Mutational analysis of a nanobody designed against a bacterial RNA-binding S4 domain-containing protein

The target was a bacterial RNA-binding S4 domain-containing protein, represented by this sequence: MPTPGRAITLNSPTISLAQALKKAGIATTGGQGKHMVREGLIEVNGAVVILPGATLSPGDRFGPKGEEPWVVQA

The starting binder was this nanobody, numbered sequentially along its chain: EVQLVESGGGLVQPGGSLRLSCAASGFTFSDNVMHWVRQAPGKGLEWIGRISSEGITLYAPSLKSLVTISRDNSKNTLYLQMNSLRAEDTATYYCVRPDEDSEDDNAIHWGQGTTVTVSS

This is the structural model for those sequences.
Amino acid sequence: MPTPGRAITLNSPTISLAQALKKAGIATTGGQGKHMVREGLIEVNGAVVILPGATLSPGDRFGPKGEEPWVVQA
Amino acid sequence: EVQLVESGGGLVQPGGSLRLSCAASGFTFSDNVMHWVRQAPGKGLEWIGRISSEGITLYAPSLKSLVTISRDNSKNTLYLQMNSLRAEDTATYYCVRPDEDSEDDNAIHWGQGTTVTVSS
Repeated sequence: MPTPGRAITLNSPTISLAQALKKAGIATTGGQGKHMVREGLIEVNGAVVILPGATLSPGDRFGPKGEEPWVVQA
Repeated sequence: EVQLVESGGGLVQPGGSLRLSCAASGFTFSDNVMHWVRQAPGKGLEWIGRISSEGITLYAPSLKSLVTISRDNSKNTLYLQMNSLRAEDTATYYCVRPDEDSEDDNAIHWGQGTTVTVSS
């Protein structure tokens, strides 16, 4: 059962962190998403990740530090 | 060319304190977010925290009470103050600058690291 309002659904096996932020609507552009990641504002699976090209797979959780995360879904 | 040189590591007893420094050159230090990460022997990298160009800090929750990050833009130097050190804090400590100008989304600049050993 998907979590309302906090999921993205992939068309591919994986997605980059920067693109996931854009797909979730956390960032309005890819550049904004990369900036957020490089600034240390984004967590993946409970830990800060500073690489915008980090690969996310179904089941991974991501989003702004201190907020309820989004879930990647197949 | 970007250079980051960490220093201040060494042997310290449990409960002790240590301040690490990172001397930066080859870029406009004051315009850049800077991060500290560490790698304990046999483990992956652990993000410690960051300080923005405006001086706003964020820390890993497990380390928040033990560390303080600061910067001195007039000296192009980043600092990590560590208190109440424990054996689990034994690691090589790196300062890190994300490379916003690279086409490689994962491009970052690393220092060579400075080693902290916490042992009685």

All structures and binding outcomes came from computed predictions of the interface, not from measurement.

Trial 1 introduced S52R in CDR2, and the variant was predicted to bind the target far more weakly. Binder Ser52 had only grazed target Glu39, and with arginine there the nanobody could not be placed reliably. Although its charge would complement the glutamate, the long side chain may not have fitted. The starting binder remained the parent sequence.

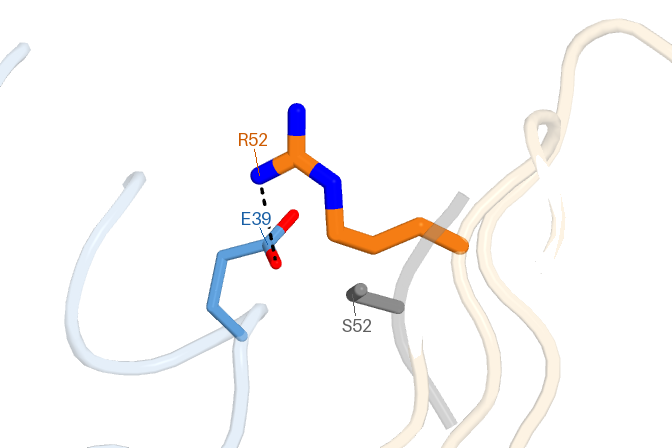
S52R is shown beside target Glu39, with the old side chain in gray, the new one in orange and the target in blue. These views use one predicted model apiece and draw its polar contacts as dashes; only those that persist from model to model count as bonds in the text.

With F29I in CDR1 (trial 2), the binder was predicted to bind better, and this variant became the parent sequence. Neither phenylalanine nor isoleucine made a steady target contact. Elsewhere, binder Arg50 stopped packing against target Glu39, and binder Asp105 against target Pro52. These changes did not explain the gain.

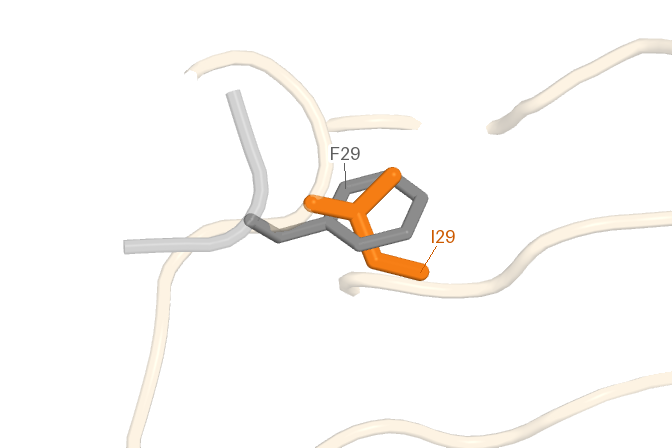
F29I is shown with no target residue near enough to draw.

Trial 3 tested R50M in CDR2, which, per the model, greatly impaired recognition of the target and was discarded. Binder Arg50 had formed a hydrogen bond to the backbone of target Glu39, whereas the variant had no dependable binding orientation. Methionine lacks both the donor groups and the positive charge of arginine, which probably mattered beside this acidic residue.

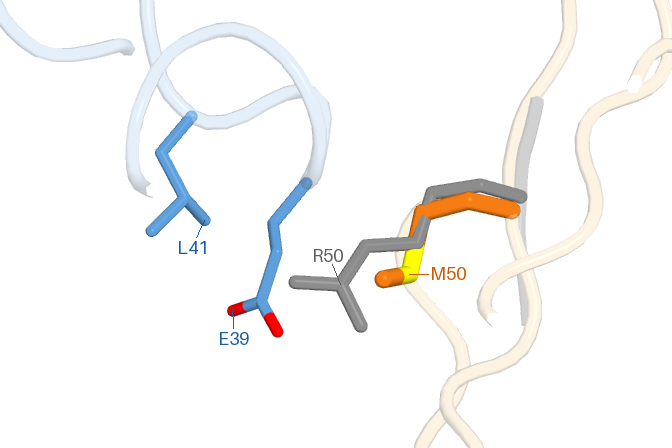
R50M is shown with target Glu39 and Leu41.

Y59F in CDR2 (trial 4) was roughly neutral for predicted binding and was not adopted. In this comparison, binder Tyr59 made only marginal contact with target Lys65, while Phe59 hydrogen-bonded to it through the binder backbone. Such a bond needs no tyrosine hydroxyl, which may be why removing that group mattered little.

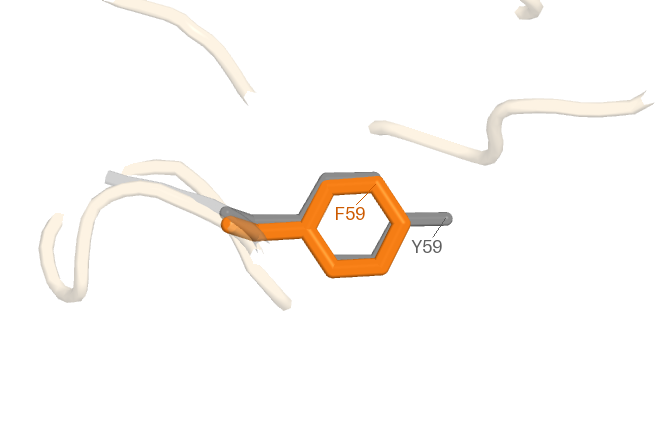
Y59F is shown without target residues, none being close enough to draw.

The V96Y variant in CDR3 (trial 5) was computed to bind much more weakly, so valine was kept. Binder Val96 had lain just within reach of target Ile50, and no reliable complex emerged with tyrosine. The space at the base of the loop was possibly too small for an aromatic ring.

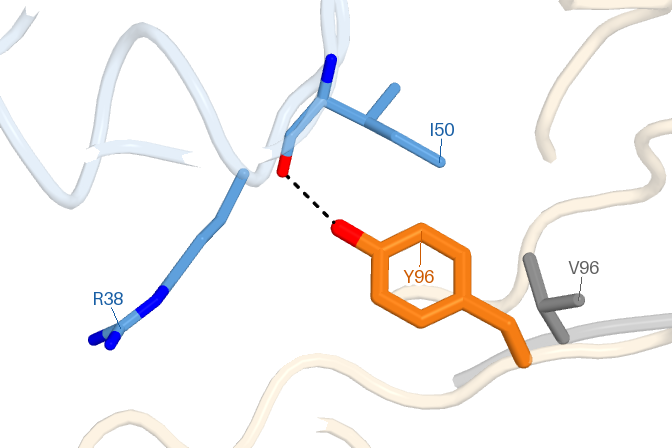
V96Y is shown with target Arg38 and Ile50.

With R50H in place (trial 6), the binder was expected to bind far worse, and arginine was again retained. The model could not settle on a binding orientation. Histidine can donate a hydrogen bond, but it is shorter than arginine and mostly uncharged, so it probably could not reproduce the interaction with target Glu39.

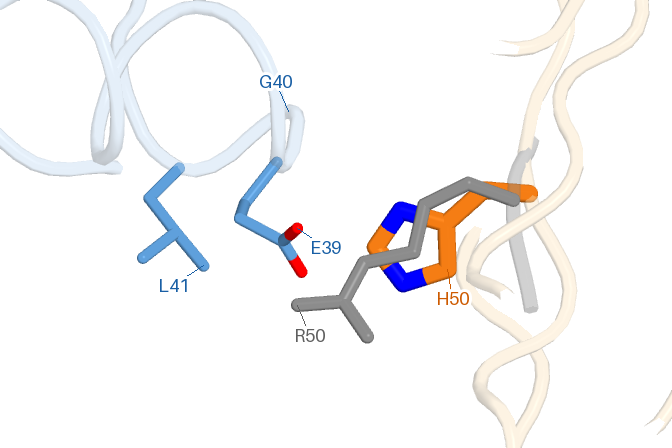
R50H is shown with target Glu39, Gly40 and Leu41.

According to the model, E100R in CDR3 (trial 7) enhanced recognition, and it joined F29I in the parent sequence. Binder Glu100 had rested against target Arg38, which Arg100 only brushed, so closer packing did not account for the result. In the starting complex, Glu100 had also sat near the like-charged target Glu39, and relief of that repulsion was a plausible explanation.

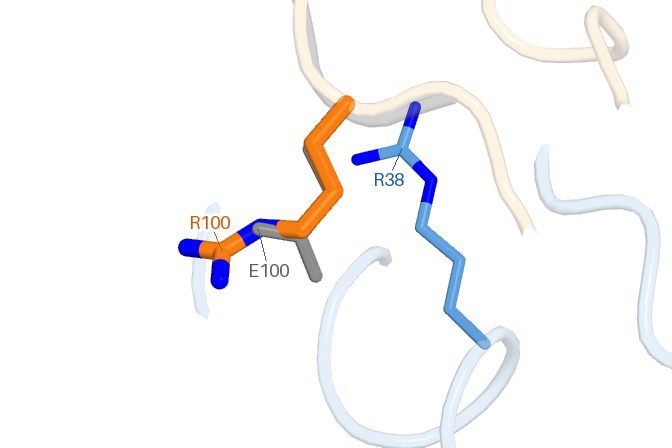
E100R is shown with target Arg38.

N106V in CDR3 (trial 8) was a large loss for predicted binding and was rejected. Binder Asn106 had packed against target Leu51 and Gly53 and hydrogen-bonded to the Gly53 backbone. Valine, whose side chain cannot form such a bond, kept no steady contact. Binder Tyr59 also lost its backbone bond to target Lys65. New packing of binder Val96 on target Ile50 and a bond from the binder Asp99 backbone to target Arg38 apparently did not compensate.

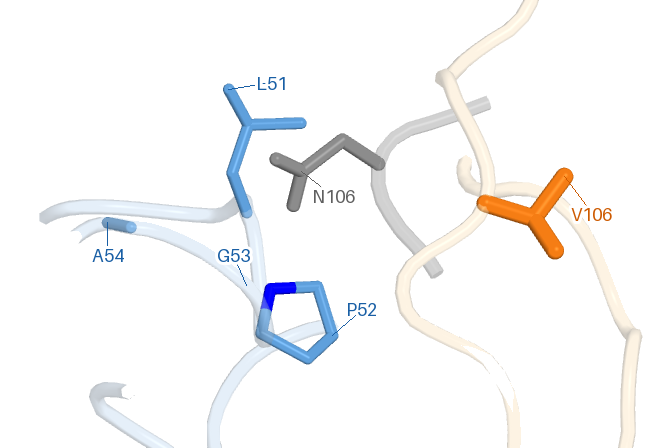
N106V is shown with target Leu51, Pro52, Gly53 and Ala54.

Trial 9 placed V33Y in CDR1, giving a variant that was predicted to bind far more weakly and was set aside. Binder Val33 had packed against target Glu39, but the tyrosine variant could not be positioned with confidence. The larger side chain may have crowded this helical part of the target.

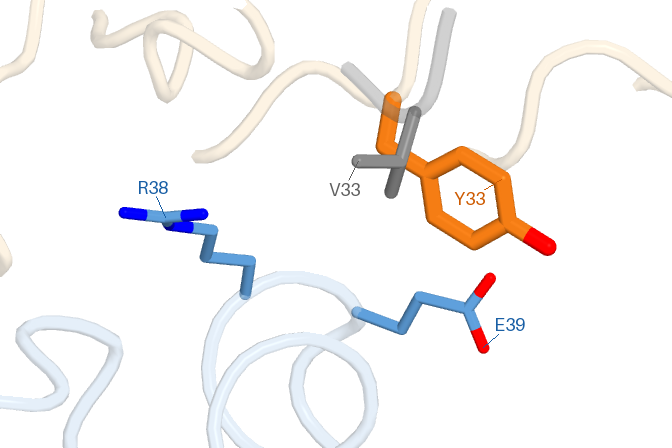
V33Y is shown with target Arg38 and Glu39.

Carrying N106Y (trial 10), the binder was modelled as binding worse, and the parent sequence stood. Binder Tyr106 preserved both the packing on target Gly53 and the hydrogen bond to its backbone, but lost contact with target Leu51. Binder Asp105 gained packing on target Pro52 and Gly53, plus a backbone-to-backbone bond with the latter. Continued engagement of Gly53 may have made the penalty smaller than with valine.

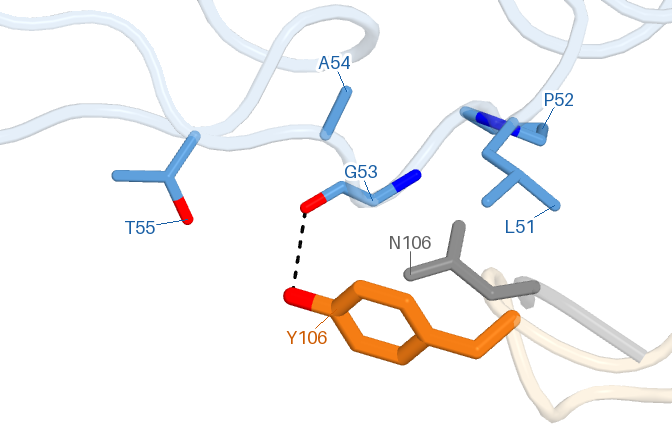
N106Y is shown with target Leu51 through Thr55.

In the prediction for trial 11, V33I severely impaired recognition and was not kept. Binder Ile33 packed against target Glu39 just as valine had, so the contacts did not explain the decline. Together with the tyrosine result, it suggested a site with little room for even one extra carbon.

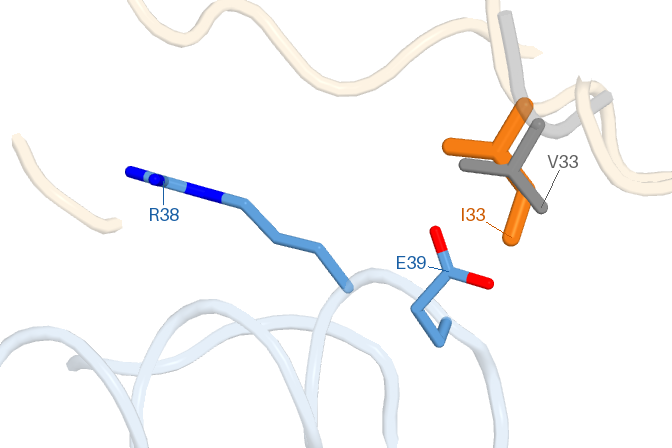
V33I is shown with target Arg38 and Glu39.

P98A in CDR3 (trial 12) was a major setback for computed binding, and proline was retained. Binder residue 98 packed against target Arg38 in both forms. However, binder Asn106 lost its packing on target Leu51 and its bond to target Gly53, and binder Tyr59 lost its bond to target Lys65. In exchange, binder Val96 packed on target Ile50 and the binder Asp104 backbone bonded to target Arg38. Proline restricts backbone motion, so its removal may have let the loop rearrange.

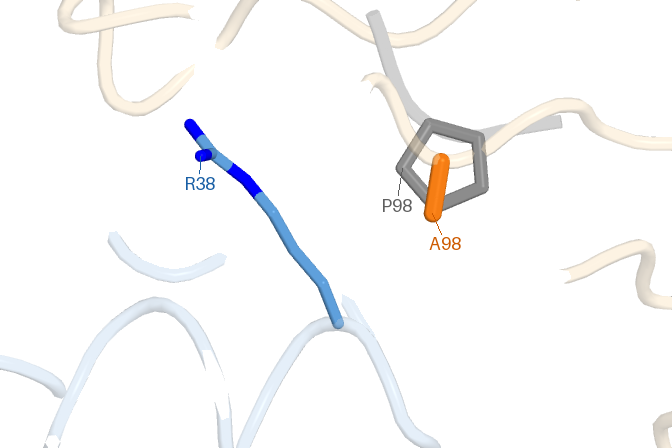
P98A is shown with target Arg38.

The I108Y variant in CDR3 (trial 13) was predicted to bind more strongly and became the parent sequence, retaining F29I and E100R. Binder Ile108 had packed only against target Leu51. Tyr108 kept that contact, extended it to target Ile50 and hydrogen-bonded to the Ile50 backbone, although binder Trp47 ceased to pack on target Lys65. A ring tipped with a hydroxyl seemed well suited to a loop offering both hydrophobic side chains and accessible backbone.

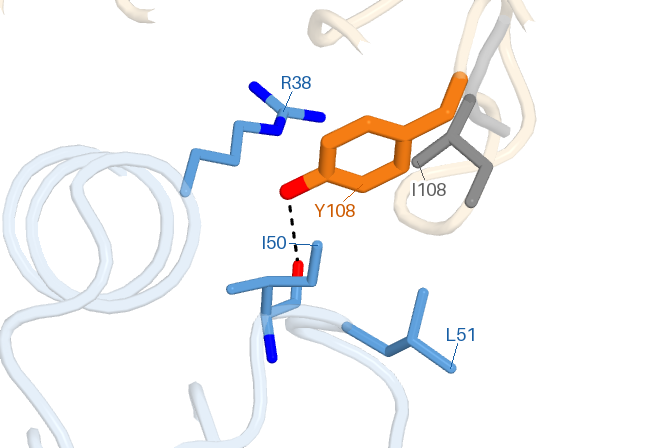
I108Y is shown with target Arg38, Ile50 and Leu51.

With V96I (trial 14), the binder was expected to bind about as well as before, and the mutation was not carried forward. Isoleucine, like valine, only skimmed target Ile50. The position appeared to tolerate a slightly larger aliphatic side chain, in contrast to tyrosine, without benefiting from it.

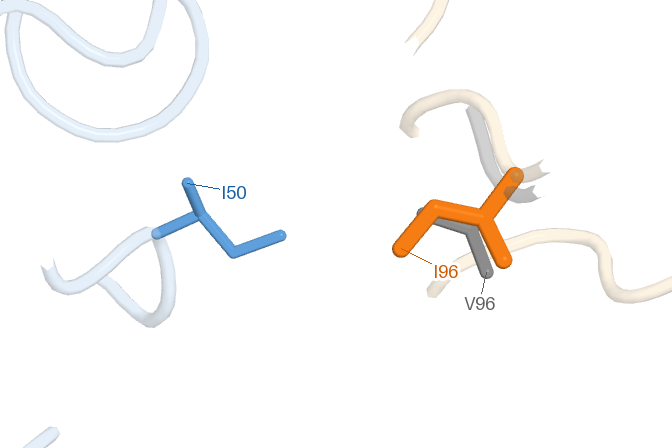
V96I is shown with target Ile50.

Per the model, N106S (trial 15) sharply impaired recognition, and it was discarded. Binder Ser106 maintained none of the contacts that asparagine had made with target Leu51 and Gly53. Serine can form hydrogen bonds but is shorter, so it probably could not reach the Gly53 backbone.

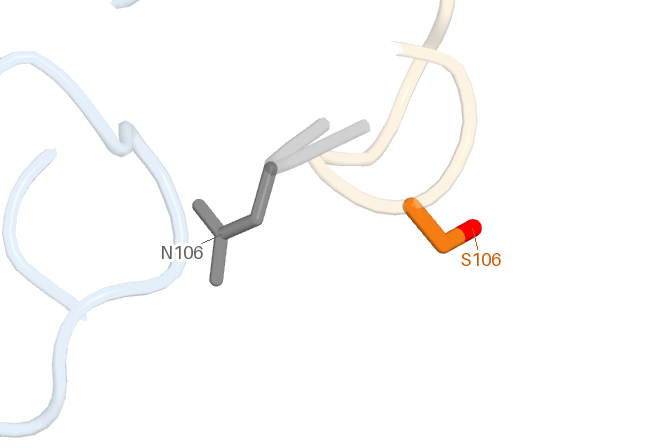
N106S is shown with the parent binder superimposed on the new pose and no target residue close enough to draw.

H35Y in CDR1 (trial 16) came at a heavy cost to predicted binding and was rejected. Binder His35 had hydrogen-bonded to the backbone of target Arg38 while packing against target Ile50, and the variant yielded no trustworthy complex. Tyrosine is also aromatic and polar, but was probably too long to bridge these residues in the same way.

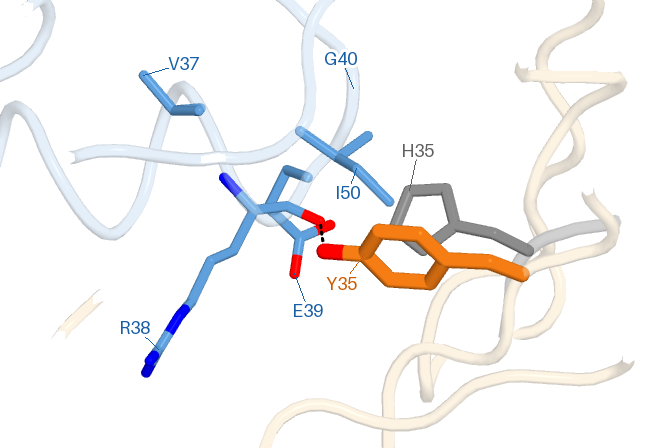
H35Y is shown with target Val37, Arg38, Glu39, Gly40 and Ile50.

The H35M variant (trial 17) was computed to bind far more weakly, so histidine stayed. The placement of this variant on the target was uncertain. Methionine might pack against target Ile50, but could not donate a hydrogen bond to the target Arg38 backbone. Both replacements thus pointed to a need for a compact, precisely positioned polar group.

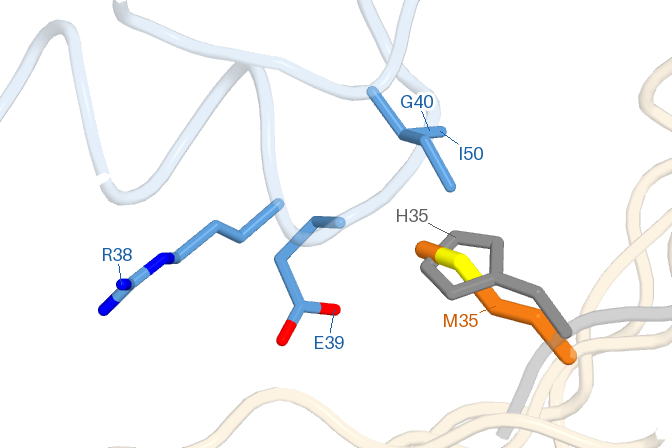
H35M is shown with target Arg38, Glu39, Gly40 and Ile50.

With D105Y in CDR3 (trial 18), the binder was predicted to bind worse, and aspartate was kept. Binder Asp105 had packed against target Lys34 and formed a salt bridge with it, while its backbone bonded to target Arg38. Tyr105 retained the packing and the backbone bond and added contact with target Pro52, but lost the salt bridge. The charge pair was probably worth more than the added surface.

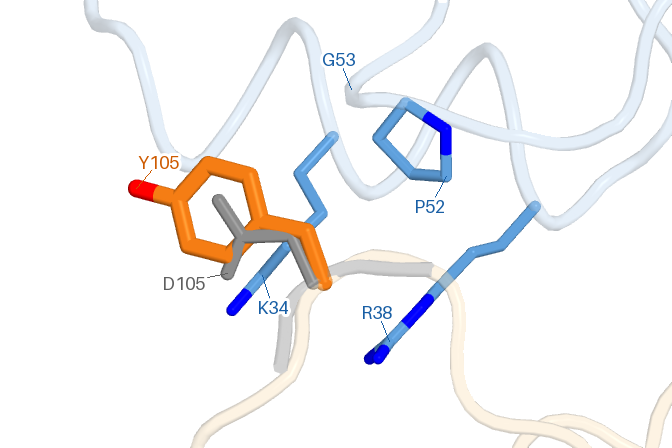
D105Y is shown with target Lys34, Arg38, Pro52 and Gly53.

As modelled, N106W (trial 19) greatly impaired recognition and was not adopted. Binder Trp106 lay against target Pro52 and Gly53, but lacked the contact with target Leu51 and the hydrogen bond to the Gly53 backbone. Bulk apparently could not replace that bond, which the valine and serine variants had also lost.

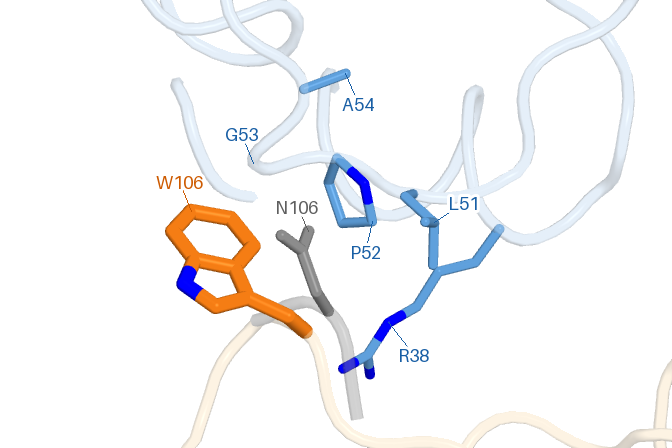
N106W is shown with target Arg38 and Leu51 through Ala54.

The best design overall was F29I+E100R+I108Y, which had a confidently modelled interface and was predicted to bind far better than the starting nanobody. Its sequence was: EVQLVESGGGLVQPGGSLRLSCAASGFTISDNVMHWVRQAPGKGLEWIGRISSEGITLYAPSLKSLVTISRDNSKNTLYLQMNSLRAEDTATYYCVRPDRDSEDDNAYHWGQGTTVTVSS

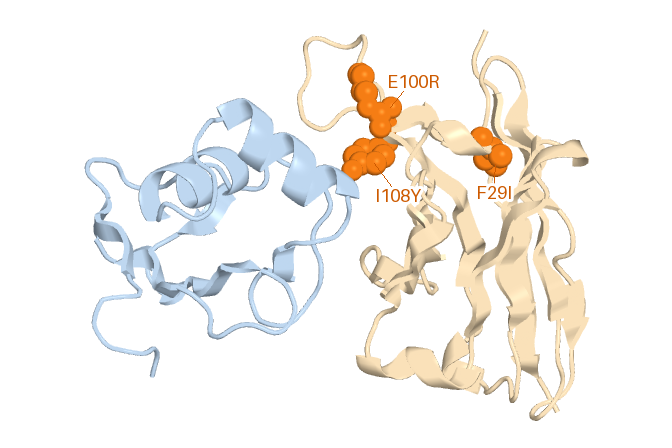
The final complex is shown with the target in pale blue, the binder in pale orange and the side chains that differ from the start as orange spheres.

Taken together, the predictions favored a binder that engaged both the helical target residues Lys34, Arg38 and Glu39 and the target loop from Val48 to Gly53, notably through hydrogen bonds to the target backbone. On the helical side, they favored a long, positive Arg50 against target Glu39, a compact, polar His35 between target Arg38 and Ile50, and an acidic Asp105 opposite target Lys34, supported by a small Val33 and a rigid Pro98 in the binder. Along the loop, they favored Asn106 for its bond to target Gly53 and packing on Leu51, and Tyr108 for combining aromatic packing with a bond to target Ile50. Binder Trp47, a framework residue that was never mutated, covered target Val48 and Ile50, and the binder Tyr59 backbone bonded to target Lys65.

Outside these main contacts, the predictions preferred arginine to glutamate at binder position 100 and, for unclear reasons, isoleucine to phenylalanine at 29, while tolerating conservative changes at 59 and 96. They disfavored added bulk at binder position 33, arginine at 52, tyrosine at 96, loss of the proline at 98 or the charge at 105, and every replacement tried for His35, Arg50 and Asn106.